# Reshaping a minibinder against a nuclear transport factor 2 family protein

Our target is a nuclear transport factor 2 family protein from a Deltaproteobacteria bacterium.

Target sequence: MTPHPMLHEADVRAASAAWAEAIQRRDVAAAEQLLGAEYSLMAQGLGEMPRAQWLAGLPNYIVHSYEFTDVRVNIYGETAVVRGRYTQSATAFGVDRSGAMLVTDVWVRRDGRWQVVARHTSPL

Starting binder: SLVEKLEKKLEDGEDEDMTPEQRKKLELILGIIKSIGKQKEKVKKEKDEEKKKKRLRLIKEFRDWLLKKIDEYPFSEEIRKDLKELAELLLG

Modelled complex:
């Protein structure tokens, strides 16, 4: 039986959590396994940051603590949209990035594995 | 130094030509250059040659992307010139 949408949601939630942990640990190898080839971040201040630059910058993104709340997952076949409120205490490239933001992440399932292909953040 | 010159512009409230948005972009770009520059120096000491080559290539690609971003942002000609020179010096 093809996986039920509720099973896809559980898998996406697990992948999303693993990605947040990889970011906090600055684990480049773990993050690489979760990022789709076309991944990009759209972030305040810098605009779009492609996958290669995002990975190169990860060692300089220090997350002291974070919380991801009000998480909603919508499944559209092999695509998922994860939205929520992300709050962190963090320093990136020597600049304070602590605060709260709204996050939208787009995940796609490829070869039995969920990969994130886009993140958009908006300040509250 | 170029770093000191650019940091002084961030610390001084006297640069009336710089909008709040321009100031935020300058702070971020300068922080990126300094942090990736430190990363490059650490990578140069890597003993695994394949890992070192991969990391240095990524830093060069990062520099090229950053040079394009510096051109896209509405910096003054003086600031743009200084940022590009610093990026080439530290990330090249």
């Amino acid at each position: 039986m093809t996986p039920h949408p509720m099973l896809h949601e559980a898998d996406v939630r697990a992948a999303s959590a693993a990605w947040a942990e990889a970011i906090q640990r600055r684990d480049v190898a773990a993050a690489e396994q979760l990022l789709g080839a076309e991944y990009s971040l759209m972030a305040q201040g810098l605009g779009e940051m492609p996958r290669a630059q995002w990975l190169a910058g990860l060692p300089n993104y220090i997350v002291h603590s974070y919380e991801f709340t009000d998480v909603r997952v919508n499944i559209y076949g092999e695509t998922a949209v994860v939205r929520g409120r992300y709050t962190q205490s963090a320093t990136a490239f020597g600049v304070d990035r602590s605060g709260a933001m709204l996050v939208t992440d787009v995940w796609v399932r490829r070869d039995g594995r969920w990969q994130v292909v886009a993140r958009h953040t908006s300040p509250l | 130094s170029l770093v000191e010159k650019l940091e002084k512009k961030l610390e001084d409230g006297e640069d009336e030509d710089m909008t709040p948005e321009q100031r935020k972009k300058l702070e971020l770009i300068l922080g990126i250059i300094k942090s990736i520059g430190k990363q490059k120096e650490k990578v140069k000491k890597e003993k695994d040659e394949e890992k070192k080559k991969k990391r240095l290539r990524l830093i060069k690609e990062f520099r090229d992307w950053l040079l394009k971003k510096i051109d896209e942002y509405p910096f003054s000609e003086e600031i743009r010139k200084d940022l590009k020179e610093l990026a080439e010096l530290l990330l090249g």

Every structure and binding outcome here is a computer prediction, not a laboratory measurement.

## 1. Positions 28, 32 and 58

We begin with three substitutions: L to V at position 28, I to L at 32 and L to A at 58. The original side chains meet target L46, the L46–F93 pair and, faintly, A52, respectively. When these enter the reference, our best design so far, predicted binding weakens. No reliable pose emerges; trimming and reshaping hydrophobic side chains may spoil their fit.

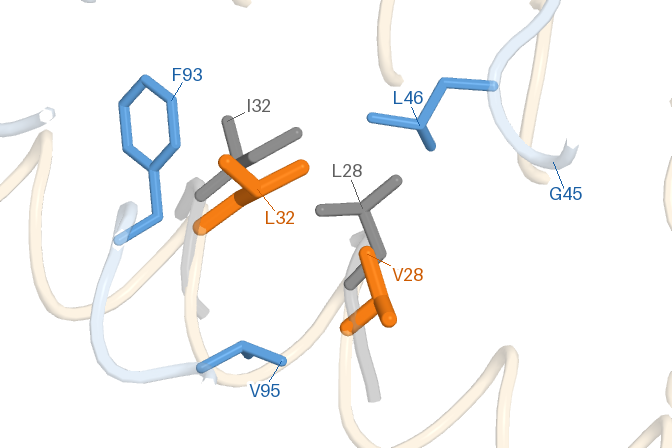
Substitutions at 28 and 32 near target G45, L46, F93 and V95, with old side chains gray, new ones orange and target residues blue. In every panel, a dashed line is a polar contact in that particular model; some don't hold up in repeat predictions, and the text doesn't count them.

## 2. Position 27

Next comes E to D at position 27, which rests against target V95. This leaves the modelled hold looser than the reference's. The variant cannot be placed confidently, but aspartate, one carbon shorter, plausibly offers valine less to lean on.

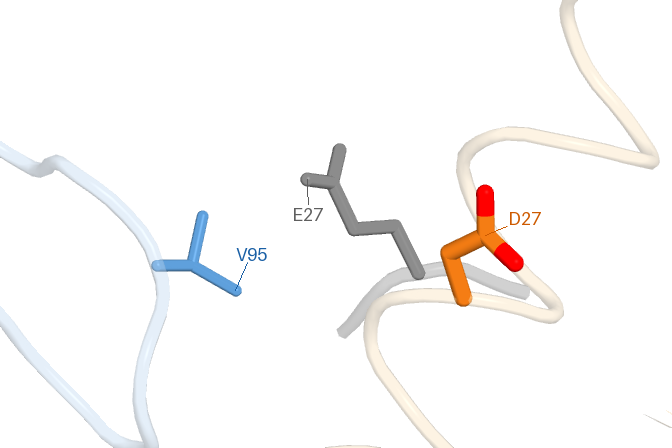
E to D at 27, beside target V95.

## 3. Position 48

Now take D to G at position 48, a loop site without steady target contact. Against the reference, this is predicted to make a better binder, so we keep it. The glycine also stays clear, while binder W65 gains a hydrogen bond to the backbone of target E48. Perhaps a more flexible loop lets the helices settle.

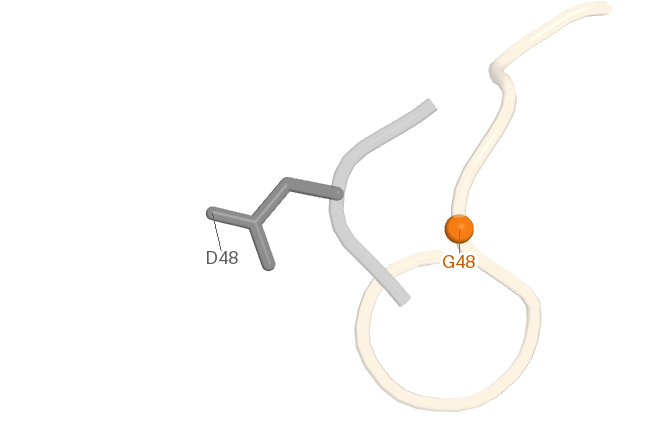
D to G at 48, with no target residue close enough to draw.

## 4. Positions 8, 31 and 36

This variant combines K to S at position 8, G to A at 31 and I to Q at 36. Binder K8 is off the interface, G31 grazes target F93, and I36 packs against that ring. Predicted binding falls sharply, and no dependable pose remains. Crowding at 31 or lost hydrophobic contact at 36 could be responsible.

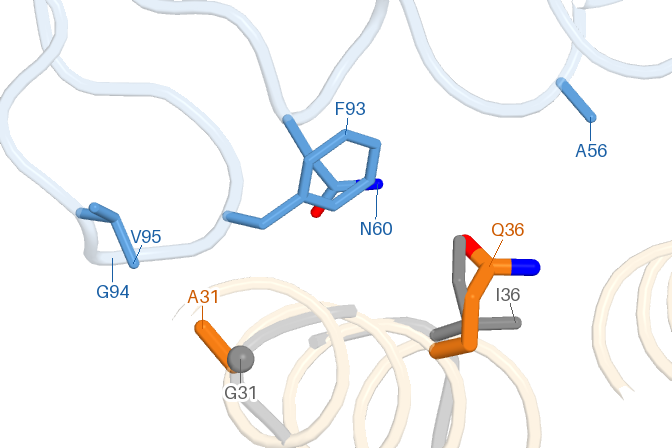
Substitutions at 31 and 36, overlaid on the reference pose near target A56, N60 and F93.

## 5. Positions 10, 76 and 91

Here we have L to A at position 10, S to P at 76 and L to M at 91, none a steady contact. They leave the computed hold tighter, and all three join the reference. The new residues do not engage the target either, and binder W65 loses its recent hydrogen bond, so contacts do not explain the gain.

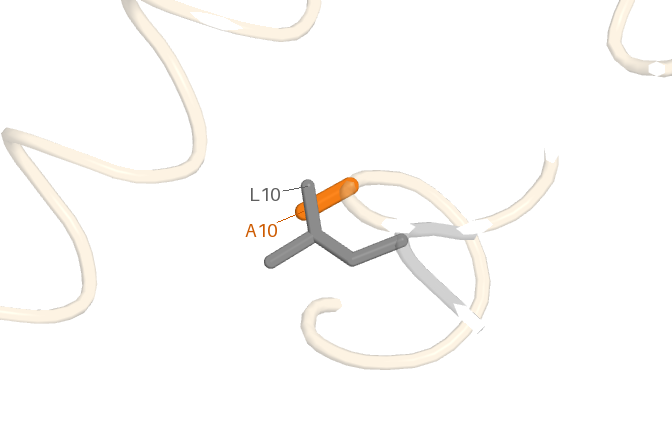
L to A at 10, with no target residue within drawing range.

## 6. Positions 36 and 61

We pair I to Q at position 36, which lies against target F93, with E to K at 61, which brushes target Q53. Predicted binding is about the same, so the reference stands.

Binder Q36 now hydrogen-bonds to the backbone of target A56, and K61 uses its own backbone to bond to target Q53. Binder K54 gains a salt bridge to target E32, and L58 settles onto target A52 and A56. Losing the packing at 36, and binder Q39's bond to target N60, may cancel these gains.

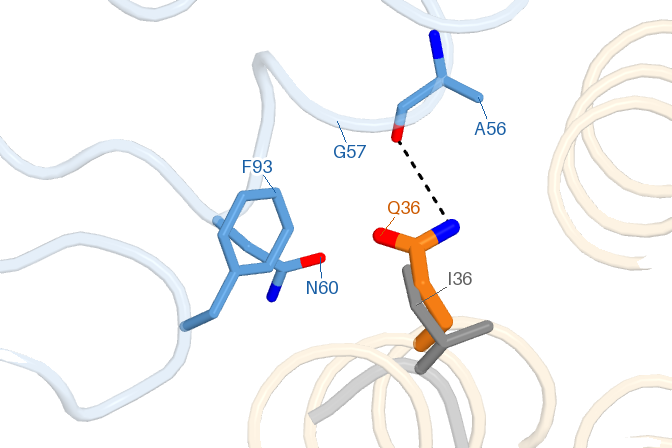
I to Q at 36, among target A56, G57, N60 and F93.

## 7. Position 35

Consider S to V at position 35. The serine nestles against target N60 and F93 and hydrogen-bonds to the latter's backbone. With valine in the reference, predicted binding is much weaker. The packing partners remain but the bond disappears, suggesting that this spot suits a small hydroxyl-bearing side chain better than a branched hydrophobic one.

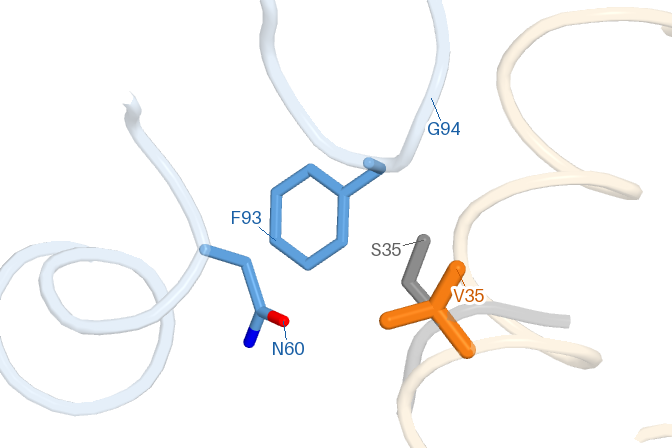
S to V at 35, beside target N60, F93 and G94.

## 8. Positions 18, 36 and 61

Take M to F at position 18, a loop site off the interface, with I to Q at 36 and E to K at 61, where the reference touches target F93 and, lightly, Q53. The modelled hold tightens, and we carry all three forward.

The contact changes of variant 6 recur, and in addition binder Q36 bonds to target N60 and K61 packs against target A52. Only F18 separates these two variants, so it appears to tip the balance. It has no steady target contact and presumably acts through the binder's fold.

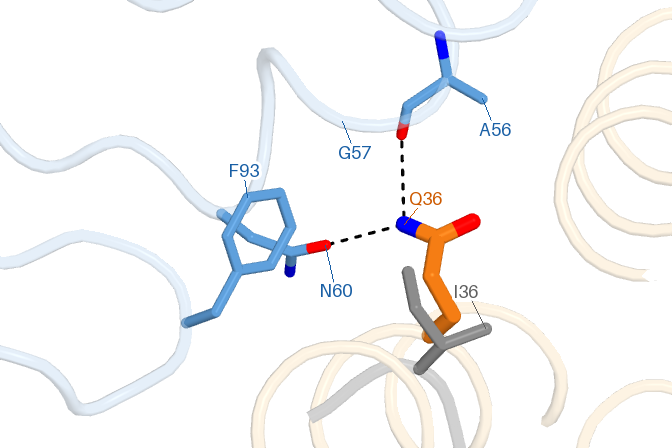
I to Q at 36, with target A56, G57, N60 and F93.

## 9. Positions 35, 36 and 54

Now come S to D at position 35, Q to W at 36 and K to R at 54. The serine sits against target N60 and F93, the glutamine bonds to A56 and N60, and the lysine pairs with E32. We get a far poorer predicted binder than the reference, with no trustworthy pose. A charge beside a bulky ring may be too much for this snug patch.

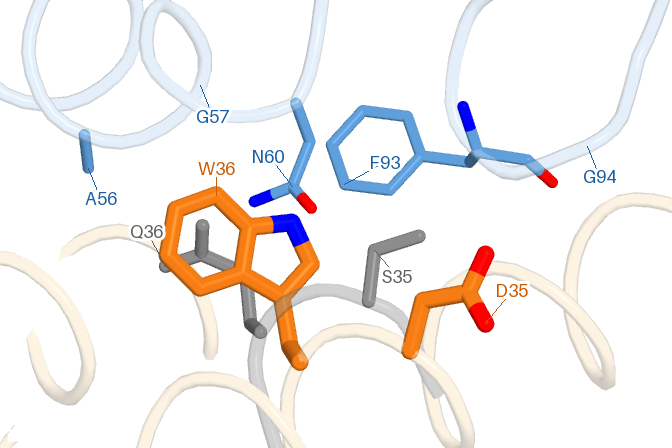
Substitutions at 35 and 36, near target A56, N60 and F93.

## 10. Positions 23, 24 and 28

This variant has R to E at position 23, K to E at 24 and L to F at 28. Only the leucine has a steady partner, target L46. Computed binding drops steeply, and the placement becomes uncertain. The ring may be too large, or the double charge reversal may unsettle the binder.

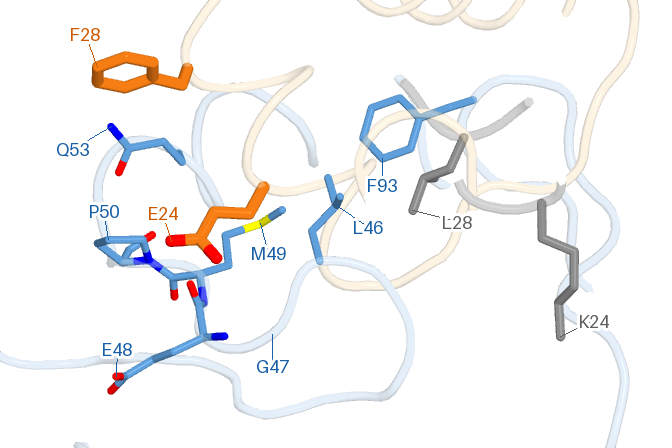
Substitutions at 24 and 28, overlaid on the reference pose near target L46, M49 and F93.

## 11. Positions 27 and 59

Next are E to G at position 27, which leans on target V95, and I to L at 59, which skims target A56. The predicted hold is much looser than the reference's. Binder L59 still skims its partner, but G27 loses contact, and binder I29, L58 and F62 come away from target L46, A56 and M49, respectively. Glycine may both remove packing and loosen the helix, though it is not tested alone.

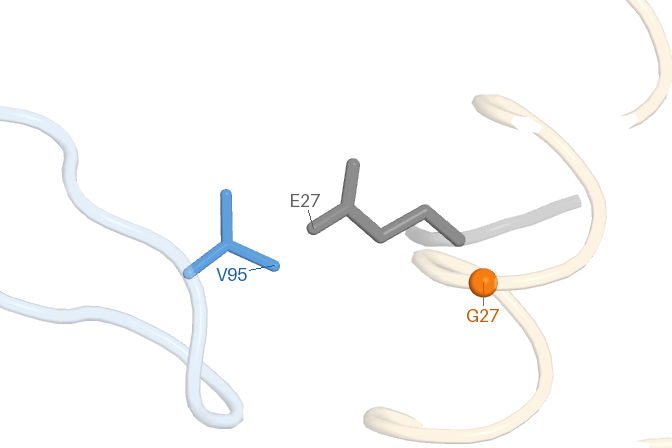
E to G at 27, beside target V95.

## 12. Positions 28 and 36

We try L to K at position 28, which contacts target L46, and Q to F at 36, which bonds to target A56 and N60. Against the reference, this is predicted to be a poorer binder.

Binder F36 packs against target A56 and F93, and Q39 takes over the N60 bond. But K28 lands near the positive target R97, and binder K25, E27 and I29 lose their contacts with target G45, V95 and L46. Repulsion may be lifting this end of the helix.

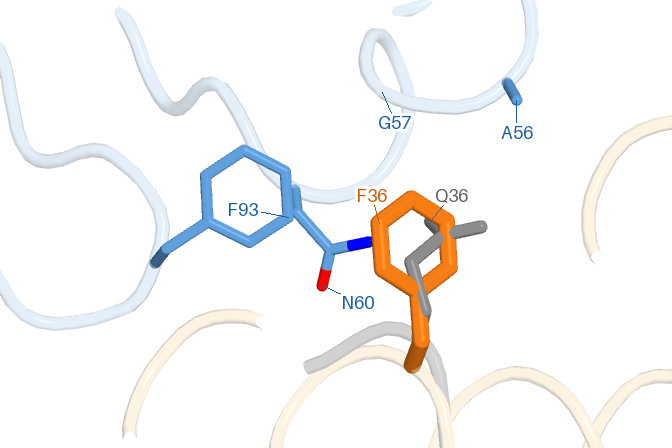
Q to F at 36, among target A56, G57, N60 and F93.

## 13. Positions 39 and 55

Here are Q to L at position 39, which lies on target P59, and R to M at 55, which has no steady partner. Predicted binding improves, and both enter the reference. Binder L39 keeps the proline contact, while M55 reaches target V28. Each puts a nonpolar side chain against a nonpolar surface, so either could be helping.

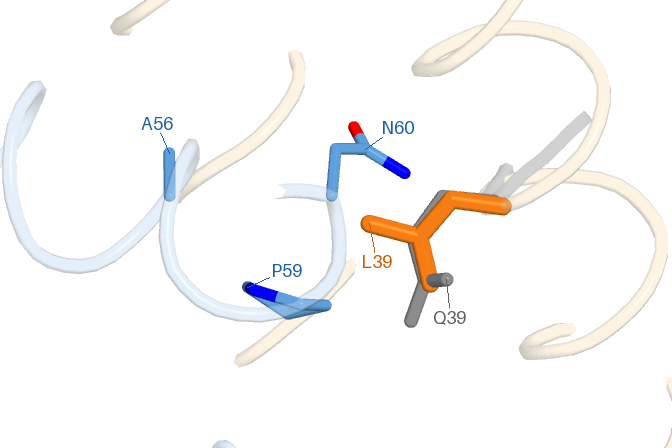
Q to L at 39, near target A56, P59 and N60.

## 14. Positions 36, 62 and 69

Now we combine Q to L at position 36, F to W at 62 and K to R at 69. The glutamine bonds to target A56 and N60, the phenylalanine spans M49, Q53, A56, G57 and F93, and the lysine bonds to the L46 backbone. The modelled hold becomes far looser.

Binder R69 preserves its bond, but L36 disengages and W62 loses target G57 and F93. Although binder W65 bonds again to target E48, L28 and I29 leave target L46, and S35 leaves N60. The larger ring may prop the interface open just as its polar anchor disappears.

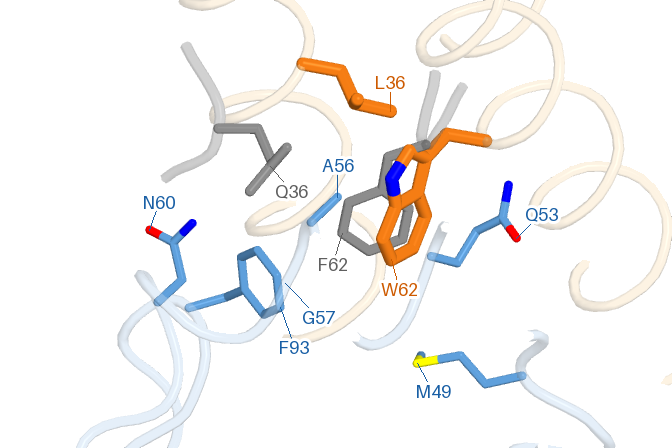
Substitutions at 36 and 62, near target M49, Q53, A56, N60 and F93.

## 15. Positions 36, 61 and 65

This variant brings Q to H at position 36, K to H at 61 and W to Y at 65. In the reference, these sites bond to target A56 and N60, bond to Q53, and cover L46, M49, P50 and Q53, respectively. We get a much poorer predicted binder, without a convincing pose. Tyrosine may cover too little, and histidine may miss glutamine's bonding geometry.

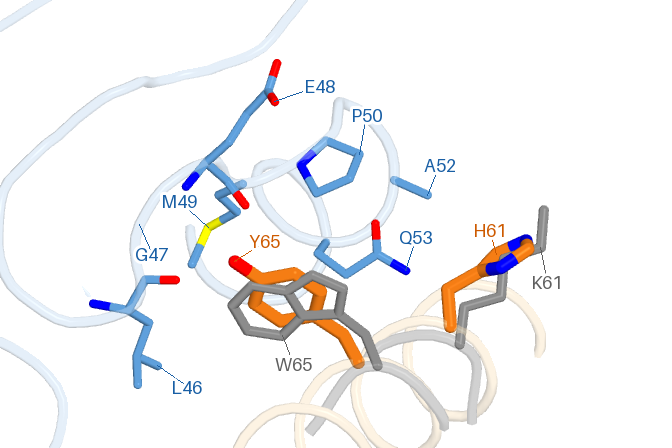
Substitutions at 61 and 65, overlaid on the reference pose near target L46, M49, P50 and Q53.

## 16. Position 23

We try R to E at position 23 alone, a site without steady target contact. Predicted binding improves over the reference, and we keep the substitution. The glutamate has no steady partner either, so any effect is probably indirect, perhaps electrostatic. In hindsight, positions 24 and 28 are the likelier culprits in variant 10.

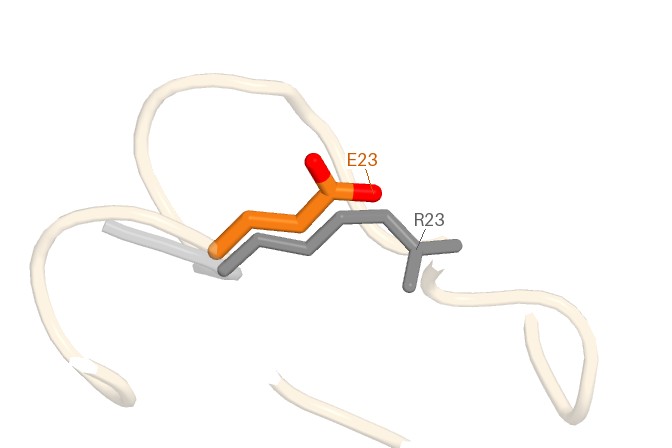
R to E at 23, with no target residue near enough to show.

## 17. Positions 27, 28 and 61

Take E to D at position 27, L to D at 28 and K to F at 61. The old residues contact target V95, the G45–L46 pair, and A52 and Q53, respectively. The computed hold is much looser than the reference's. The binder adopts a different pose, with neither aspartate engaged and F61 against target F93. Short, charged side chains probably cannot maintain the original hydrophobic contacts.

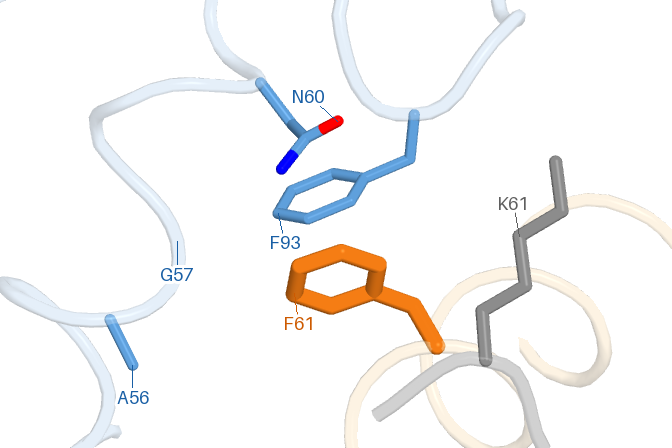
K to F at 61, with the old binder overlaid on the new pose near target A56, N60 and F93.

## 18. Positions 27, 32 and 35

Here we have E to L at position 27, I to P at 32 and S to F at 35. The first touches target V95, the other two touch F93, and the serine also meets N60. This is predicted to bind far worse than the reference, and no credible pose emerges. Proline probably disrupts the helix, and phenylalanine may overfill the serine's space.

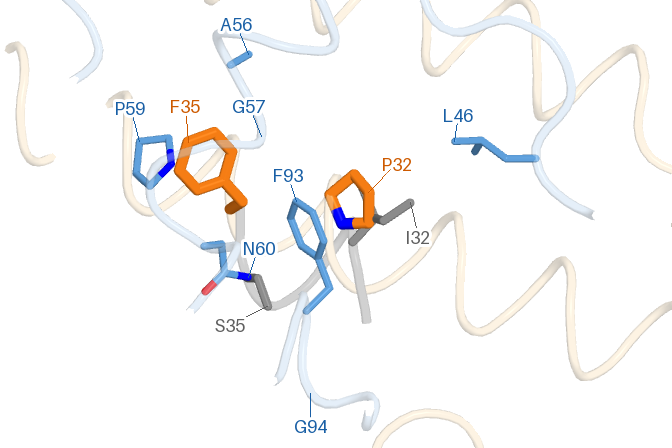
Substitutions at 32 and 35, near target L46, N60 and F93.

## What the predictions favor

The best design is variant 16, which includes the substitutions from variants 3, 5, 8 and 13. Its interface is confidently modelled, and its predicted binding is far better than the starting binder's.

Final binder: SLVEKLEKKAEDGEDEDFTPEQEKKLELILGIIKSQGKLKEKVKKEKGEEKKKKMLRLIKKFRDWLLKKIDEYPFPEEIRKDLKELAELLMG

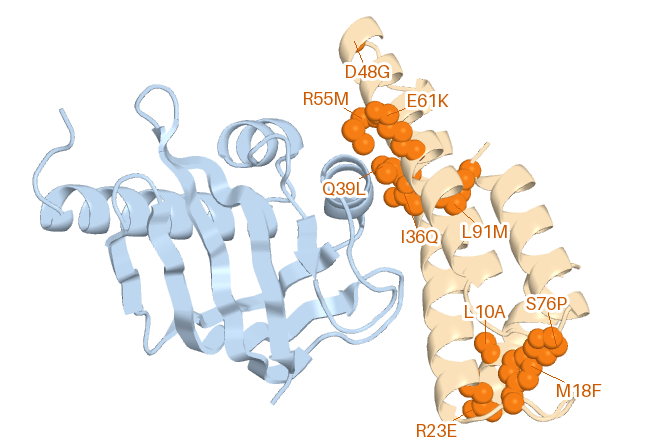
The final complex, with the target pale blue, the binder pale orange and side chains that differ from the start as orange spheres.

The predictions favor two binder helices covering the target's exposed hydrophobic residues. On the first, binder L28 and I29 meet target L46, I32 meets F93, L39 meets P59, and the long E27 reaches V95. On the second, binder L58 rests on target A52 and A56, while aromatic F62 and W65 cover the surface around target M49 and Q53.

Polar groups complete the fit. Binder S35 sits against target N60 and F93, and Q36 bonds to target A56 and N60. Binder K25 and K69 bond to the target backbone at G45 and L46, K61 bonds to target Q53, and K54 pairs with target E32.

The clearest things to avoid are shortening position 27 and putting valine at 35. Charge at 28, proline at 32 and different rings at 62 or 65 also look unfavorable, though they appear only in combinations. Finally, several predicted gains come from sites without steady target contact, so the rest of the binder deserves attention too.